# Shaping a minibinder against an Arthrobacter stress response protein

A single phenylalanine is the only aromatic residue in the site studied here, a patch of helix, strand and loop on an Asp23/Gls24 family envelope stress response protein from an unclassified Arthrobacter.

Target sequence: MSKDQLALRVEEIITGVEGVAGLYPARSAILAGIARTLGADETLVDVDVSGSRLAVRARIAALTDTAAPRLVREVAAAIRAGLAREPDTSSLQVTVEITVCGFADTQFS

Starting minibinder, 70 residues: QPPPYSFEITIPEYPDEEPDNGVIVSVYTVRLRVDGRTYDFSFTEGEFDELEKAGTQREFVADLLARIQQ

The predicted pose of the binder on its target:
Amino acid sequence: MSKDQLALRVEEIITGVEGVAGLYPARSAILAGIARTLGADETLVDVDVSGSRLAVRARIAALTDTAAPRLVREVAAAIRAGLAREPDTSSLQVTVEITVCGFADTQFS
Amino acid sequence: QPPPYSFEITIPEYPDEEPDNGVIVSVYTVRLRVDGRTYDFSFTEGEFDELEKAGTQREFVADLLARIQQ
Repeated sequence: MSKDQLALRVEEIITGVEGVAGLYPARSAILAGIARTLGADETLVDVDVSGSRLAVRARIAALTDTAAPRLVREVAAAIRAGLAREPDTSSLQVTVEITVCGFADTQFS
Repeated sequence: QPPPYSFEITIPEYPDEEPDNGVIVSVYTVRLRVDGRTYDFSFTEGEFDELEKAGTQREFVADLLARIQQ
């Protein structure tokens, strides 16, 4: 599974958690520019695979009536559980960094 | 549209630099921006468990503001 495929899988997991309004780009402007140059662009989750390690960084928006601390923990747990079910990632040491940095009344389209 | 405040919450990364030590330290960080000021908090997992009991965003922010002790 490529890094882009993995990032898209994580995006699906995150948006499936109740209370998540959407995602903001987590990749730095430098890394996003490199991805565009290589023709791999527009993934919102930042995924880094190094040896047996898988680091996931995501920036999310919460629905305004959702408690952010609970949502952040639920999102991280969903990512870990989802990746534990995947053969390509089930043996990797997963680290998750989730930032809630926005709020919305409705889910992103 | 946006609330009169904003915040960021970061869940700790899983530490793996010193596997022989075996110590995992979880520090939750929160940055609250309100009234043009920025407040930085660091919480243990147990302290964050208490913050997680907030049922709404408004309740969570109220808990943070109480900790500033104005």

Every structure here is modelled, and every effect on binding comes from a calculation rather than an experiment. Each design makes one or two replacements in the current lead, the best binder so far, and is compared with it. The starting binder is the first lead, though it has no reliable placement on the target.

## Design 1: F48H

Binder Phe48 lies in the first helix, with no contacts that can be assigned. What does the smaller, more polar ring of histidine do?

Prediction: Predicted binding is reduced. Neither version docks reliably, so contacts cannot explain the loss.

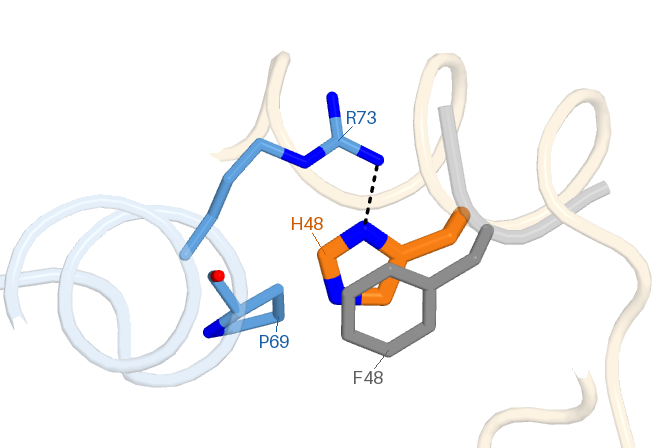
F48H near target Pro69 and Arg73, with the old side chain in gray, the new one in orange and target residues in blue. Throughout, dashed lines are the polar contacts of just the one model drawn; some don't hold up in repeat predictions, and the text doesn't count them.

## Design 2: E52Y

Binder Glu52, in the same helix, also has no established partner. What follows when its negative charge gives way to an aromatic ring?

Prediction: Predicted affinity falls. The binder's placement remains uncertain, and the replacement is dropped.

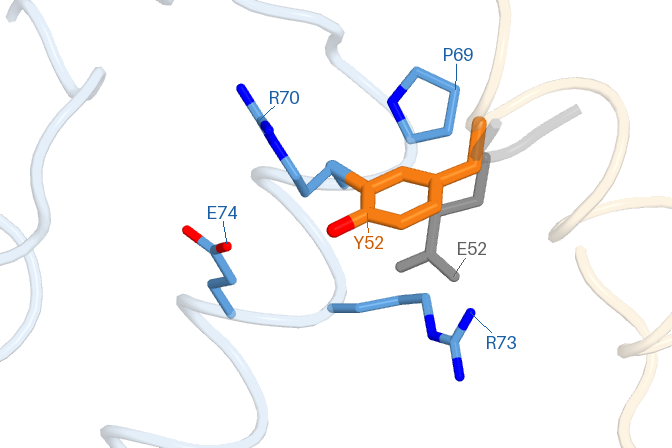
E52Y with target Pro69, Arg70, Arg73 and Glu74.

## Design 3: E52N

How does asparagine, polar but short and neutral, fare in place of binder Glu52?

Prediction: Again, predicted binding is reduced. Both replacements here remove an acid, so the charge may matter, but there is no dependable model of the complex to support that inference.

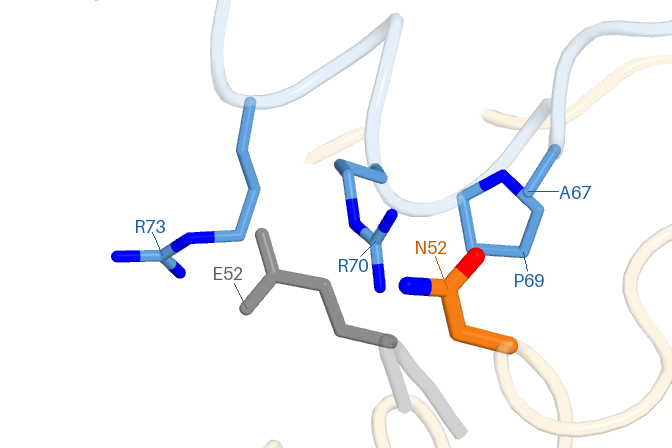
E52N with target Ala67, Pro69, Arg70 and Arg73.

## Design 4: I9G and Y14T

Binder Ile9 and Tyr14 sit in the first strand, their partners unknown. What happens when they shrink to glycine and threonine?

Prediction: The pair lowers predicted affinity, and no clear docking emerges. Glycine might loosen the strand, but its effect cannot be separated from that of threonine.

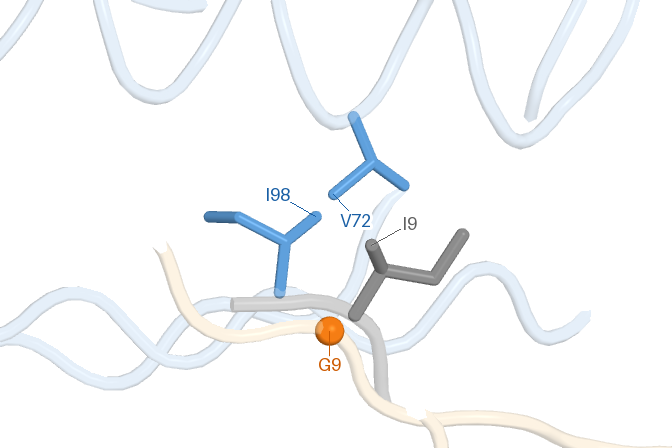
I9G near target Val72 and Ile98, with the old binder overlaid on the new pose.

## Design 5: I9R and F60W

Binder Ile9 becomes a positively charged arginine, while Phe60, in the second helix and likewise without known contacts, grows to tryptophan. How does the binder respond?

Prediction: Its predicted binding is reduced. The complex is too uncertain to show which replacement is responsible.

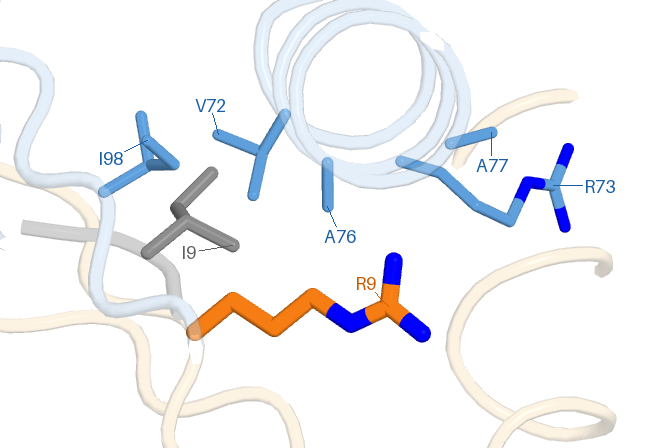
I9R near target Val72, Arg73, Ala76 and Ile98, with the old binder overlaid on the new pose.

## Design 6: I9Y and D49W

What if aromatic rings replace both binder Ile9 and Asp49, a first-helix acid with no assigned partner?

Prediction: Predicted affinity falls, with no trustworthy interface to explain why. The starting binder remains the current lead.

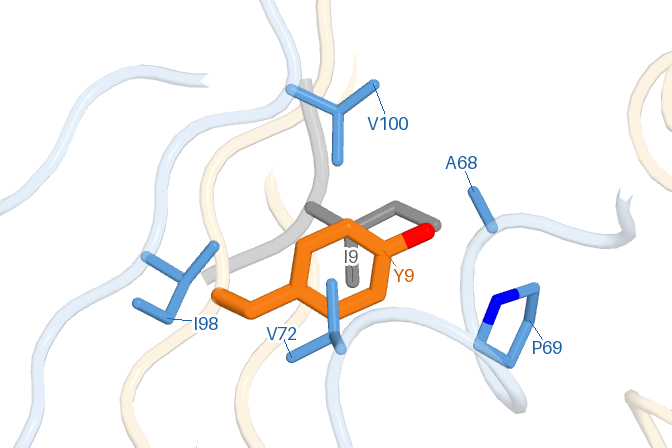
I9Y with target Ala68, Pro69, Val72, Ile98 and Val100.

## Design 7: I9L and P12V

In the binder's still unplaced first strand, Ile9 becomes its isomer leucine and Pro12 becomes valine. What do these nonpolar exchanges do?

Prediction: Predicted binding is greatly improved, and both replacements enter the current lead. The binder now docks in a defined way. Its Leu9 rests against target Ala68, Pro69 and Val72 and forms a backbone hydrogen bond with target Val100, while its Val12 lies against target Glu97.

Leucine branches farther from the backbone than isoleucine, which may fit this nonpolar patch better. Valine favors strands and restores the backbone NH that proline lacks, so it may help the binder's strand pair with the target's. Either replacement, or both, could account for the gain.

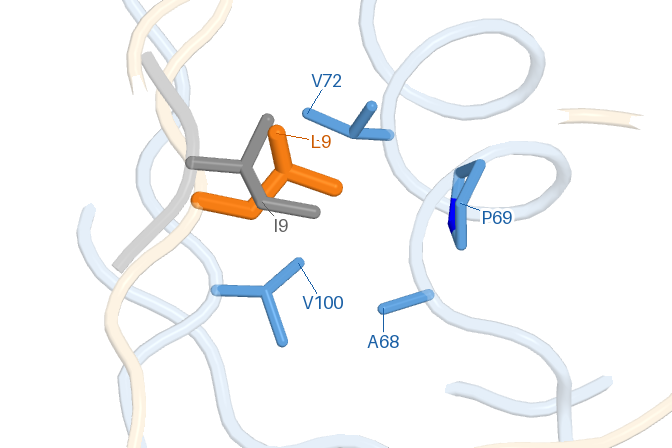
I9L with target Ala68, Pro69, Val72 and Val100.

## Design 8: E13Y and L51M

Binder Glu13 touches target Ala76, pairs its backbone with target Val96, and holds target Arg80 through a salt bridge and a backbone hydrogen bond. Binder Leu51, in the first helix, only grazes target Pro69. How do tyrosine and methionine compare?

Prediction: Predicted affinity falls sharply. Tyrosine keeps the backbone pairing and leans on target Ala76 and Arg80, but both polar links to the arginine disappear, as does binder Ile24's contact with it. Methionine stays as peripheral as leucine. The weaker hold on Arg80 is a plausible cause, though neither replacement is tested alone.

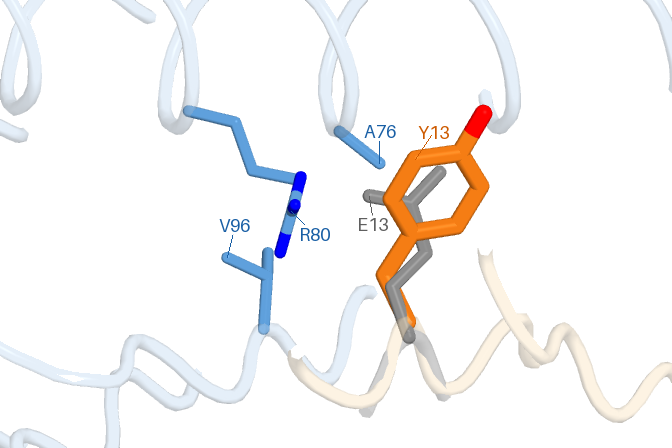
E13Y with target Ala76, Arg80 and Val96.

## Design 9: Y14R

Binder Tyr14 lies against Thr95 on the target's strand. What changes when a flexible, charged arginine replaces the ring?

Prediction: Predicted binding is essentially unchanged, so the current lead stays. Arginine only brushes target Thr95. Binder Glu13 and Thr10 gain contacts along the target's strand while other contacts fade, so gains and losses may cancel.

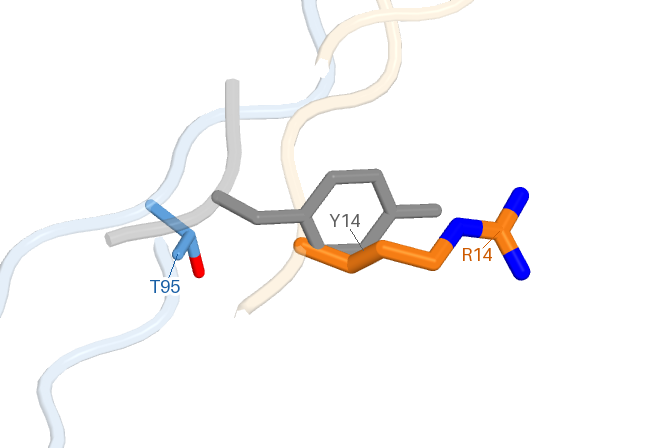
Y14R beside target Thr95.

## Design 10: E17L and F60Y

Binder Glu17, in a loop, just reaches target Gln93, and binder Phe60 rests on target Pro69. What comes of making the first a leucine and adding a hydroxyl to the second?

Prediction: Predicted binding is reduced. Leucine settles against target Gln93, and tyrosine meets target Ala68 as well as Pro69. Other contacts form too, but binder Phe7 leaves target Ala68, and binder Pro15 leaves target Val94 and Thr95. The new packing may displace more useful packing.

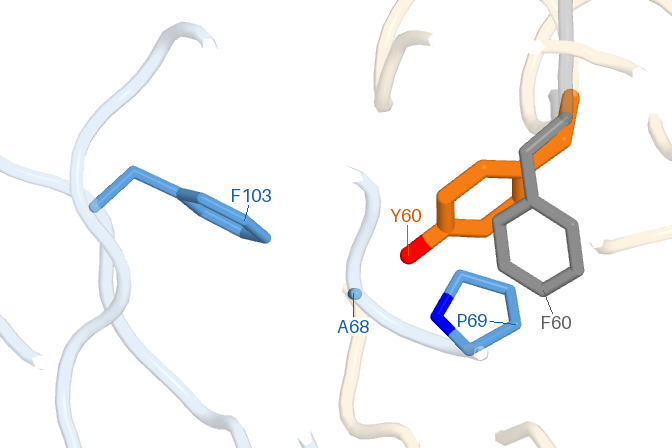
F60Y with target Ala68, Pro69 and Phe103.

## Design 11: Q57N

Binder Gln57, in the second helix, hydrogen bonds to the backbone of target Thr66 and Ala68 and touches target Ala67, Ala68 and Phe103. What is the effect of shortening it by one carbon?

Prediction: Predicted affinity rises, and Q57N joins the current lead. Asparagine keeps those hydrogen bonds and still lies against target Ala67 and Phe103. Elsewhere, binder Thr10 meets target Thr99 and the backbone of binder Glu45 bonds to target Arg73, while binder Glu13 and Pro15 lose some packing. The shorter amide probably gives up less freedom of movement to make the same bonds.

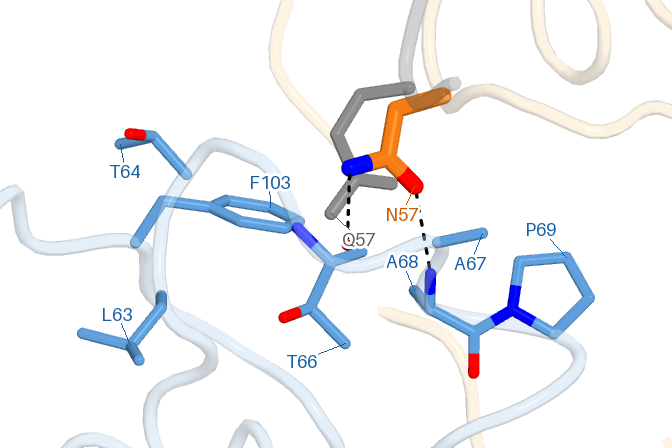
Q57N with target residues including Thr66, Ala67, Ala68 and Phe103.

## Design 12: Y14W and F60Y

Binder Tyr14 contacts target Thr95, and binder Phe60 contacts target Pro69. How does the interface take a larger aromatic side chain at each?

Prediction: There is a large drop in predicted binding. Both rings keep their partners, so the contacts offer no explanation. F60Y appears in both this design and design 10, which casts suspicion on its hydroxyl without isolating it.

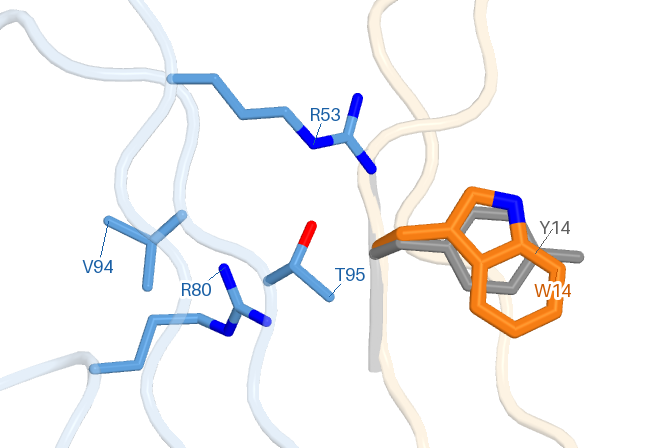
Y14W with target Arg53, Arg80, Val94 and Thr95.

## Design 13: I24L

Binder Ile24, in the second strand, sits against target Arg80. Does moving its branch point matter?

Prediction: Predicted affinity holds steady, and the replacement is not kept. Leucine touches the same arginine, which also gains packing from binder Glu13. Either isomer seems able to supply this nonpolar contact.

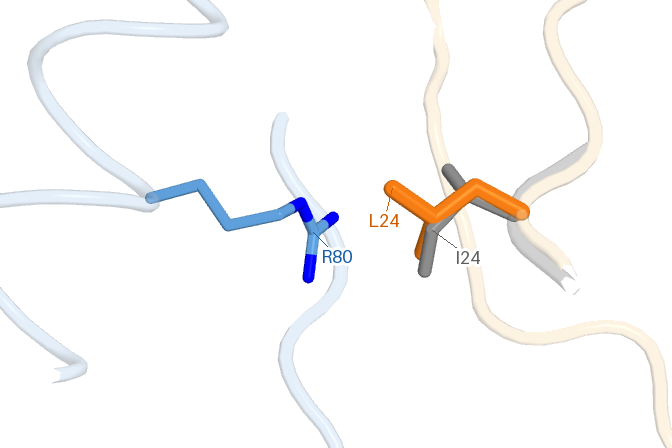
I24L beside target Arg80.

## Design 14: E13Q and I24L

Binder Glu13 forms a salt bridge with target Arg80, which binder Ile24 also touches. What happens when the acid becomes a neutral amide and the isoleucine a leucine?

Prediction: Predicted binding is about the same, leaving the current lead in place. Glutamine hydrogen bonds to target Arg80, lies against it and preserves the backbone bonds, while binder Glu45 gains a salt bridge with target Arg73. Since I24L alone makes little difference, the charge at position 13 appears dispensable when a hydrogen bond takes over.

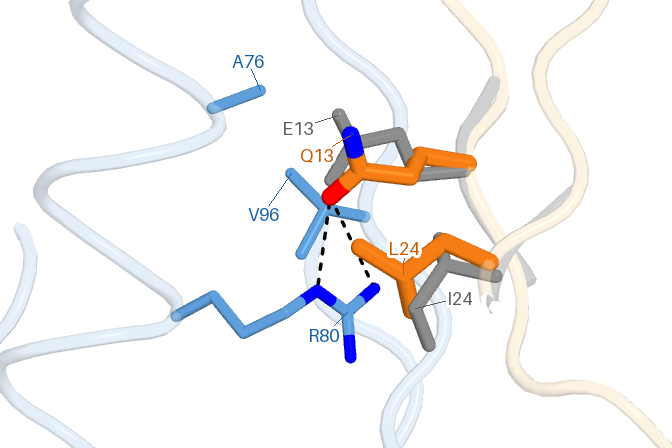
E13Q and I24L with target Ala76, Arg80 and Val96.

## Design 15: L9F

Binder Leu9 nestles among target Ala68, Pro69 and Val72. How does this nonpolar patch receive phenylalanine?

Prediction: Predicted affinity falls steeply. The ring has the same neighbors and the backbone bond to target Val100 survives, though binder Glu45 loses its backbone bond to target Arg73. A broad, rigid ring probably fits the space poorly, suggesting that shape matters here as well as hydrophobicity.

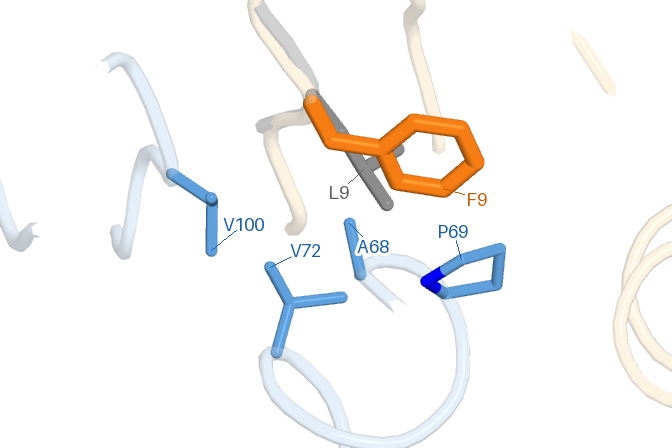
L9F with target Ala68, Pro69, Val72 and Val100.

## Design 16: Y14R

Binder Tyr14 still rests on target Thr95. What does arginine do there now that the current lead carries Asn57?

Prediction: Predicted binding is again effectively unchanged, and tyrosine stays. Arginine skims target Thr95 and Glu97. Binder Glu13 engages target Thr95 and Val96 more closely but loses its backbone bond to target Arg80, which also parts from binder Ile24. This looks like another even trade.

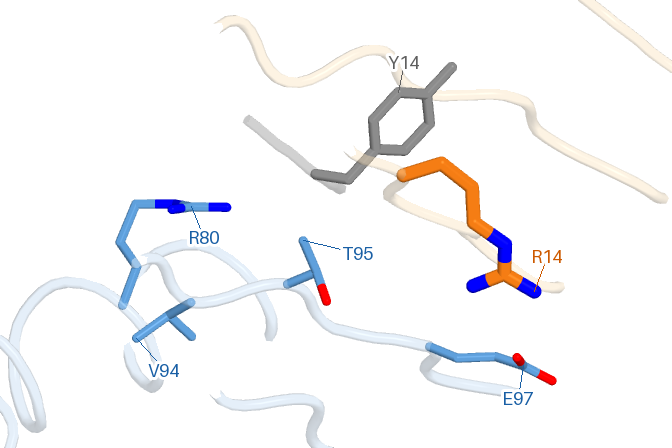
Y14R with target Arg80, Val94, Thr95 and Glu97.

## Design 17: E50P

Binder Glu50, in the first helix, makes no lasting contact with the target. What does a backbone-constraining proline do in its place?

Prediction: Predicted affinity hardly moves, and the current lead stands. Proline likewise finds no steady partner, while binder Glu45 swaps its backbone bond to target Arg73 for a salt bridge. Proline often disturbs helices, but any distortion here seems to cost the interface little.

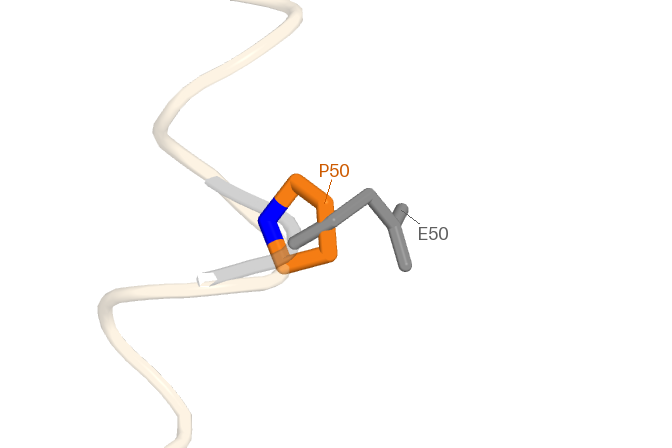
E50P, with no target residue near enough to be drawn.

## Design 18: V12L and E13Q

Binder Val12 touches target Glu97, and binder Glu13 pairs with the charge of target Arg80. How do leucine and glutamine fare side by side?

Prediction: They leave predicted binding much as it is, and neither is carried forward. Leucine keeps the contact with target Glu97, glutamine hydrogen bonds to target Arg80, and binder Glu45 gains a salt bridge with target Arg73. Each replacement appears to do its predecessor's job.

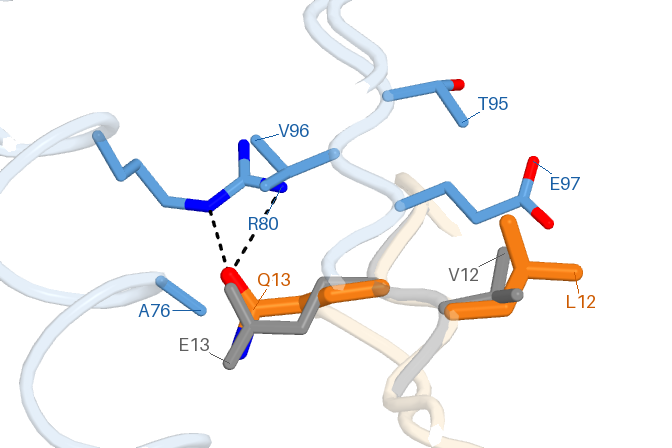
V12L and E13Q with target Ala76, Arg80, Thr95, Val96 and Glu97.

## The resulting binder

The best overall is design 11, carrying I9L, P12V and Q57N. Its predicted binding is far stronger than that of the starting binder, and its interface is modelled with confidence.

Final sequence: QPPPYSFELTIVEYPDEEPDNGVIVSVYTVRLRVDGRTYDFSFTEGEFDELEKAGTNREFVADLLARIQQ

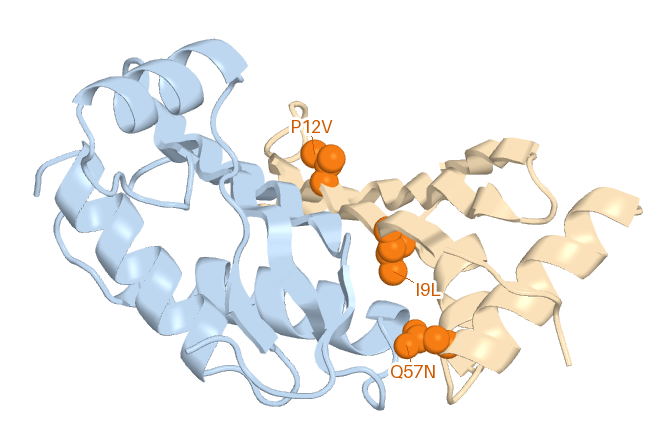
The whole final complex, with the target in pale blue, the binder in pale orange and side chains that differ from the start as orange spheres.

## What this target wants from a binder

The predictions favor a binder strand running alongside the target's, with backbone hydrogen bonds from binder positions 9, 11 and 13 to target Val100, Ile98 and Val96. Aliphatic side chains at binder Leu9 and Ile11 cover the adjoining target helix around Val72. Position 12 accepts valine or leucine, and position 13 suits glutamate or glutamine, either of which can bond to target Arg80. Position 14 tolerates tyrosine or arginine, and position 24 isoleucine or leucine.

The binder's helices complete the modelled interface. At position 57, asparagine is favored over glutamine for bonding to the target backbone at Thr66 and Ala68. Binder Phe48 and Phe60 cover target Pro69, while binder Asp49 and Glu52 form salt bridges with target Arg73 and binder Tyr28 hydrogen bonds to it. In hindsight, these roles may explain the early losses at positions 48 and 52, although those designs have no reliable placement.

The predictions argue most clearly against phenylalanine at binder position 9, and also against histidine at 48 and removing the acid at 52. Tyrosine at 13 or 60 and tryptophan at 14 warrant caution too, with the reservation that each is seen only alongside another replacement.